# Nanobody substitutions against a DUF1922 protein

The target was a DUF1922 domain-containing protein from Methanomicrobiales. Its site lay mostly on β-strands, where tryptophan, leucine and valine offered hydrophobic surface among charged side chains.

Target sequence: MSTYRVIRCPGCHQFTYTDYYGKWKLCPVCGEVISVRNVPVYLEVDDFSEAEVLIKEVERYLSHTGRLDLTREEVDLIREKYVEWLNGPAA

Starting nanobody (VHH): QLQLVESGGGLVQAGGSMRLSCAASGSIINYVMGWHRQAPGKQRELVAAIARRSTVYDDSVKGRFTISRDNTKNTVYLQMNSLKVEDTAVYYCARITYENGEHVYYWGQGTQVTVSS

All structures and changes in binding were computed, not measured. Numbering is sequential along each chain, with no antibody scheme. Each round altered the template, the best nanobody so far.

## CDR2 and CDR3 along the strands

In round 1, A51G reduced predicted binding. Ala51 in CDR2 had rested against target Glu32 and Val33, and the variant could not be placed reliably. Glycine removed a methyl group and may have loosened the loop.

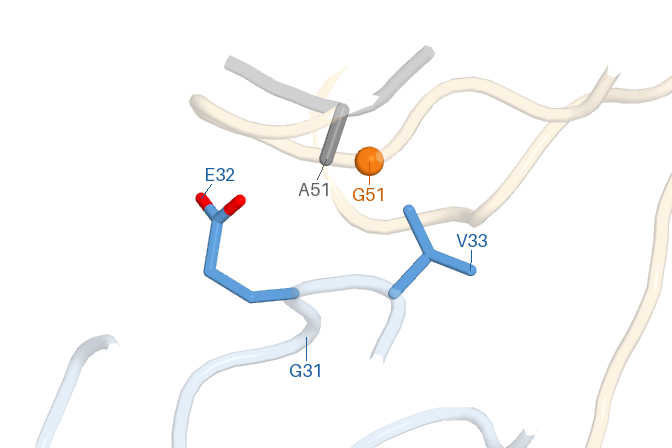
A51G beside target Gly31, Glu32 and Val33, with the old side chain gray, the new orange and the target blue. The close-ups each come from a single predicted structure, whose polar contacts are dashed; the text counts only contacts that most of the models share.

Round 2 tried D58G/T97Q, and predicted affinity fell. Asp58 (CDR2) and Thr97 (CDR3) had only grazed target Lys23 and Leu26, respectively, so their contacts did not explain the loss.

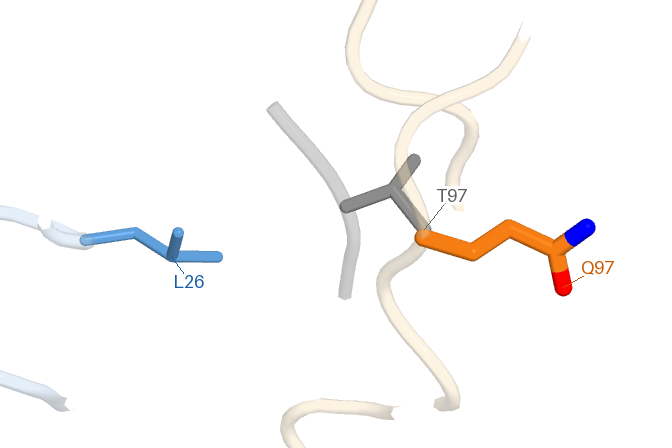
T97Q near target Leu26, overlaid on the template's pose.

With Y98D in round 3, predicted affinity rose sharply, and the variant became the template. Tyr98 in CDR3 had hydrogen-bonded to target Lys25 and lain against Lys25, Leu26 and Pro28. Asp98 kept only the proline contact, while binder Val56 gained one with target Ile34. A small acid may suit the nearby lysine, although no salt bridge appeared at this stage.

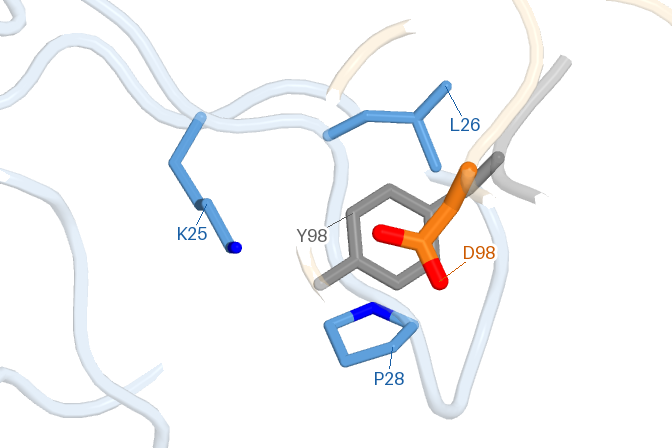
Y98D with target Lys25, Leu26 and Pro28.

## Around target Trp24, Leu26 and Val33

In round 4, V32Y/S54G/V56F was predicted to bind far worse. Val32 (CDR1) and Val56 (CDR2) had covered the hydrophobic patch, and Ser54 (CDR2) had hydrogen-bonded to target Glu32 and the Val33 backbone. Crowding by the rings or loss of the hydroxyl could have been responsible.

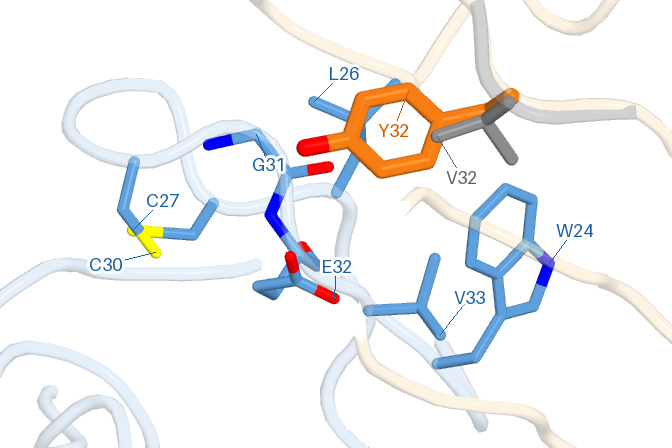
V32Y overlaid on the template's pose, near target Trp24, Leu26 and Val33.

A49L/H103I, in round 5, greatly reduced predicted binding. Ala49 in CDR2 had brushed target Val33, while His103 in CDR3 had lain against target Trp24 and Lys25 and hydrogen-bonded to the Leu26 backbone. Leucine added bulk and isoleucine removed a polar side chain, but their effects could not be separated.

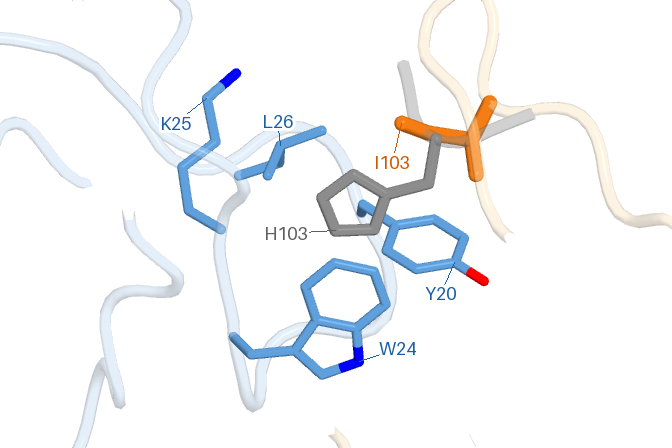
H103I with target Tyr20, Trp24, Lys25 and Leu26.

Round 6 tested H103E alone, and predicted affinity fell steeply. No dependable binding geometry emerged. Glutamate may have been a poor substitute because it would put a charge against target Trp24 and could not donate a hydrogen bond to the Leu26 backbone.

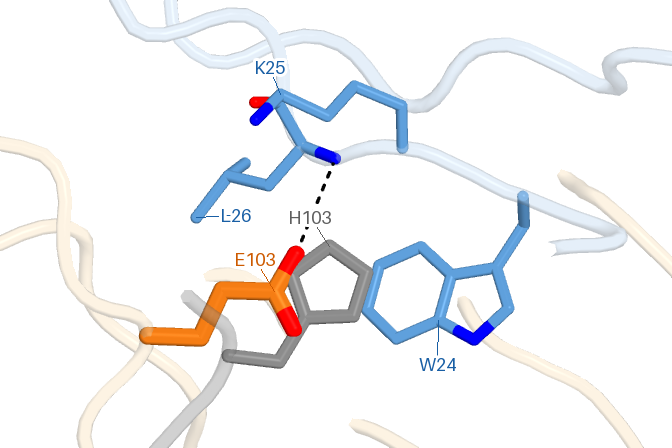
H103E with target Trp24, Lys25 and Leu26.

V32A/R53G/H103Q left predicted binding about unchanged in round 7, and the template stayed. Ala32 only skimmed target Leu26, Gly31 and Val33. Gly53 in CDR2 kept a backbone hydrogen bond to target Glu32 but lost arginine's packing and salt bridge. Gln103 still touched target Trp24 and bonded to the Leu26 backbone, suggesting that a neutral amide could fill histidine's role.

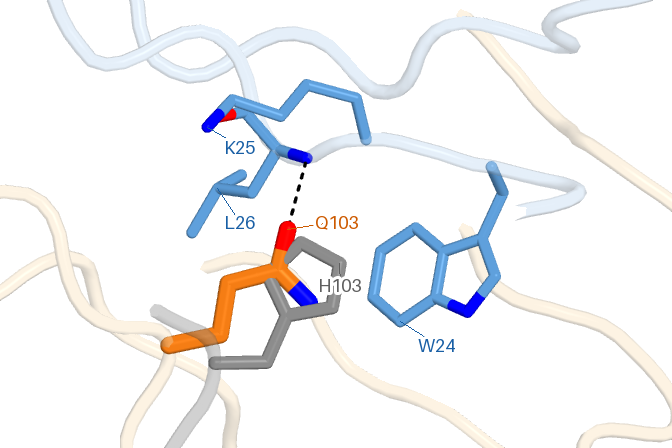
H103Q with target Trp24, Lys25 and Leu26.

In round 8, V32Y by itself was predicted to bind much worse. Valine had fitted against target Leu26 and Val33, where there was probably too little room for an aromatic ring. This substitution could have been enough to cause the loss in round 4.

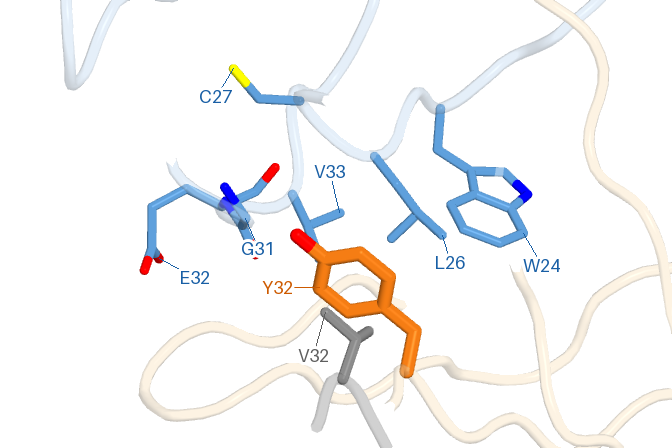
V32Y among target Trp24, Leu26, Cys27 and Val33.

Round 9 combined A51H/H103I, and predicted binding was greatly reduced. A ring replaced the methyl group facing target Glu32 and Val33, and isoleucine's side chain could not bond to the target Leu26 backbone. Either might have disrupted the interface.

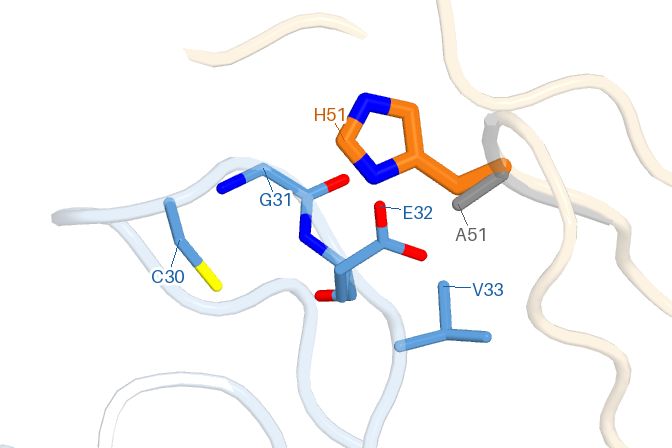
A51H overlaid on the template's pose, beside target Cys30 through Val33.

With V32A/A51H/H103Q in round 10, predicted affinity dropped sharply. Two of these substitutions had been tolerated alongside R53G in round 7. That pointed to His51 crowding target Glu32 and Val33, though the complex was too uncertain to confirm it.

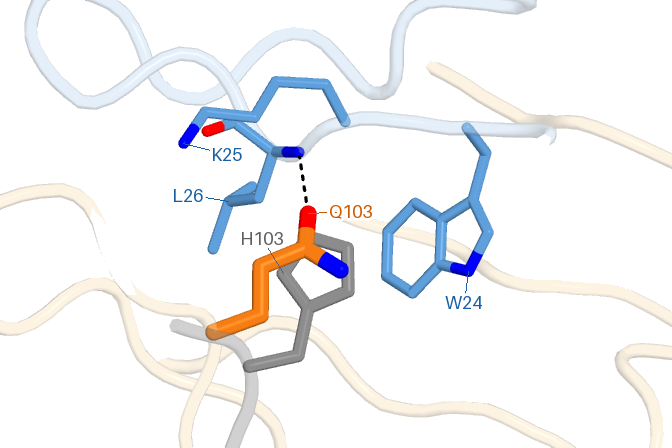
H103Q beside target Trp24, Lys25 and Leu26.

## CDR2 at target Glu32, and the CDR3 tip

Round 11 paired A51G/E102Q, which improved predicted binding and became the template. Glu102 in CDR3 had lacked a steady partner, whereas Gln102 hydrogen-bonded to target Tyr4. Gly51 made only light contact, but binder Arg52 gained a main-chain hydrogen bond with target Gly31, and binder Val32 and Ala49 met target Trp24. Binder Arg53 and Asp59 lost their packing against target Glu32 and Arg37, respectively. Since A51G alone had been unfavorable in round 1, the gain may have come from Gln102 or from glycine acting differently in its new context.

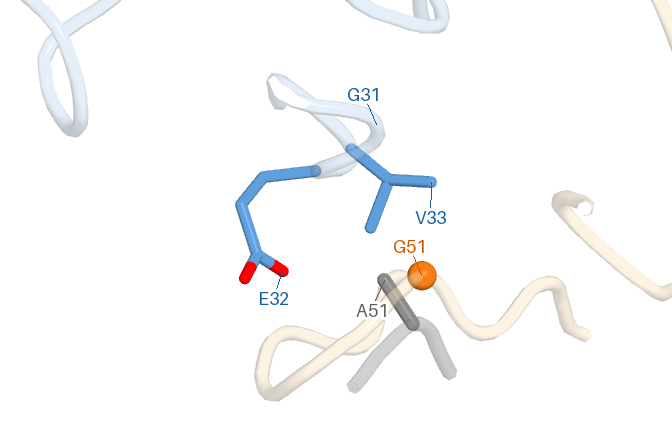
A51G with target Gly31, Glu32 and Val33.

In round 12, A49F/R53N/Y105L was predicted to bind far worse. Binder Ala49 had sat against target Trp24, which Tyr105 in CDR3 touched lightly, so phenylalanine may not have fitted. Asn53 also lacked the charge for a salt bridge to target Glu32.

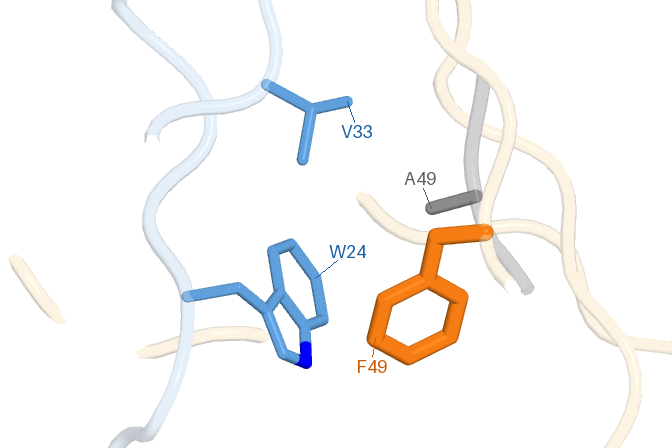
A49F with target Trp24 and Val33.

Predicted affinity for round 13's V32I/N100Y/Q102I fell steeply. Ile32 added bulk at the hydrophobic patch, Tyr100 replaced a CDR3 asparagine lying against target Phe48, and Ile102 removed the amide that had reached target Tyr4. No single cause could be assigned.

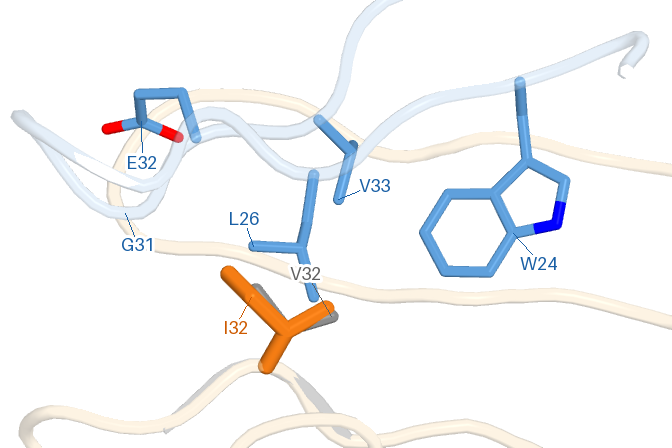
V32I overlaid on the template's pose, near target Trp24, Leu26 and Val33.

R52K, in round 14, left predicted binding essentially unchanged and was not kept. Like arginine, lysine at this CDR2 position bonded to target Gly31 and Glu32 through its backbone, which probably explained why the swap mattered little.

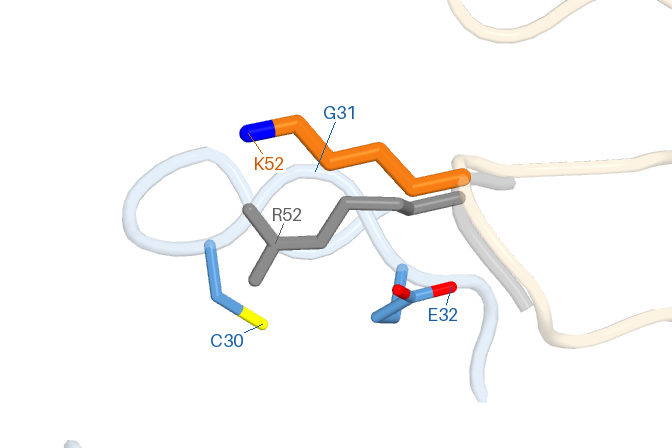
R52K with target Cys30, Gly31 and Glu32.

Round 15 introduced A49G/R52H, and predicted binding was much reduced. Gly49 lost the contact with target Trp24, and His52 kept the bond to target Glu32 but not the one to Gly31. Binder Ile96 also came away from target Leu26. Poorer packing and backbone pairing may both have contributed.

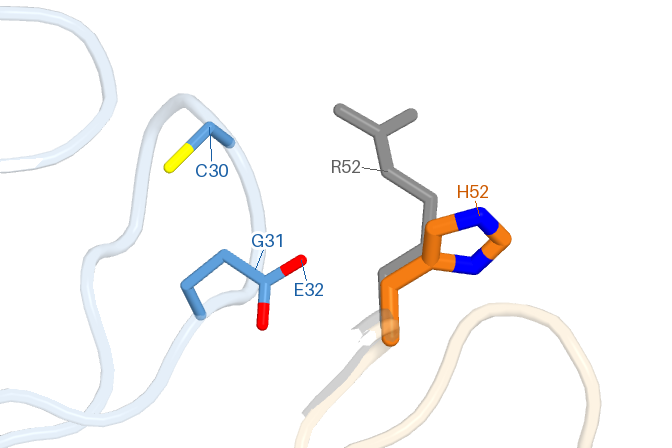
R52H with target Cys30, Gly31 and Glu32.

In round 16, V56S/N100M was predicted to bind much worse. Binder Val56 had spanned target Trp24, Val33 and Ser35, a surface that small, polar serine would probably cover poorly. Met100 changed the side chain facing target Phe48 at the same time, so the cause remained open.

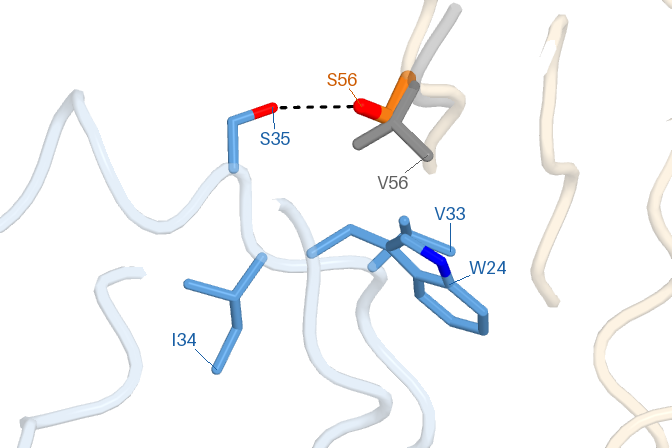
V56S with target Trp24, Val33, Ile34 and Ser35.

## The strand edges at target Leu26 and Glu32

Round 17 tested H103N alone, and predicted affinity fell sharply. Asn103 hydrogen-bonded to the backbone of both target Trp24 and Leu26, but it lost histidine's packing against Leu26, and binder Gln102 lost its bond to target Tyr4. The added hydrogen bond apparently did not compensate.

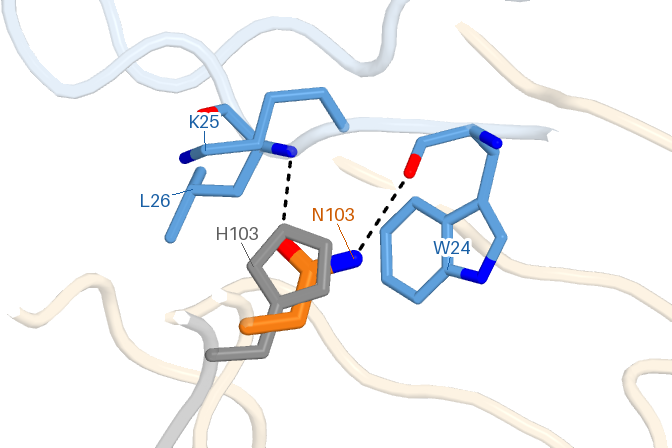
H103N with target Trp24, Lys25 and Leu26.

I50Y/R53H/Q102N greatly reduced predicted binding in round 18. Ile50 in CDR2 had scarcely reached target Val33, so tyrosine may have disturbed the nanobody's own packing. His53 probably gave up the salt bridge to target Glu32, and the shorter Asn102 may have fallen short of target Tyr4.

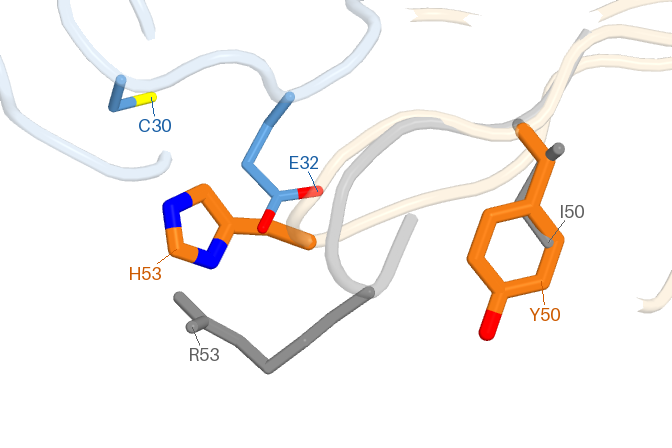
R53H and I50Y overlaid on the template's pose, with target Cys30 and Glu32.

In round 19, V32A/H103N/V104I was predicted to bind better and became the template. Ala32 stayed against target Leu26 but left Trp24 and Val33, while binder Tyr105 settled onto Trp24. Asn103 made the same contacts as in round 17, and CDR3 position 104 had no steady target contact before or after. V32A, V104I or both therefore offset the cost of asparagine, perhaps by letting CDR3 sit differently.

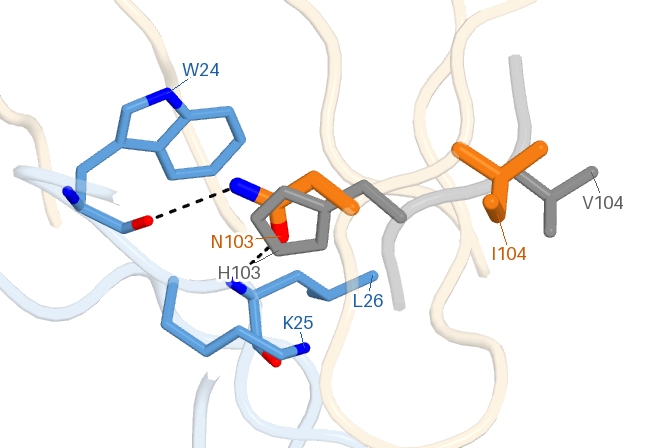
H103N and V104I with target Trp24, Lys25 and Leu26.

## The whole interface

The best design came from round 19 and carried V32A/A51G/Y98D/E102Q/H103N/V104I. It was predicted to bind far better than the starting nanobody, with moderate confidence in the modelled interface.

Final sequence: QLQLVESGGGLVQAGGSMRLSCAASGSIINYAMGWHRQAPGKQRELVAAIGRRSTVYDDSVKGRFTISRDNTKNTVYLQMNSLKVEDTAVYYCARITDENGQNIYYWGQGTQVTVSS

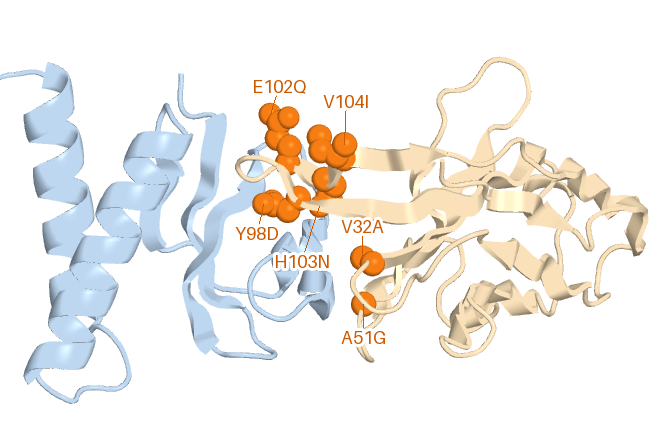
The final complex, with the target pale blue, the binder pale orange and side chains that differ from the start as orange spheres.

In this model, binder Asp98 formed a salt bridge with target Lys25. Binder Gly101 paired with the backbone of target Asp19, and binder Gln102 lay against that aspartate instead of bonding to target Tyr4. Framework Asp59 retained its salt bridge to target Arg37, although binder Lys62 placed a like charge nearby.

The predictions favored a binder that covered target Trp24 with nonpolar and aromatic side chains (Leu46, Ala49, Val56, Ile96 and Tyr105) and met target Leu26 with a small residue at position 32. CDR2 positions 52 to 54 held target Gly31 through Val33 largely by backbone hydrogen bonds, helped by Ser54. In CDR3, the predictions favored aspartate over tyrosine at 98 and a neutral hydrogen-bond donor at 103, with asparagine succeeding only alongside V32A/V104I. They argued most directly against tyrosine at 32 and glutamate at 103. Combined substitutions also suggested avoiding bulk at 49 and 51, glycine at 49, isoleucine at 103 and replacement of Val56.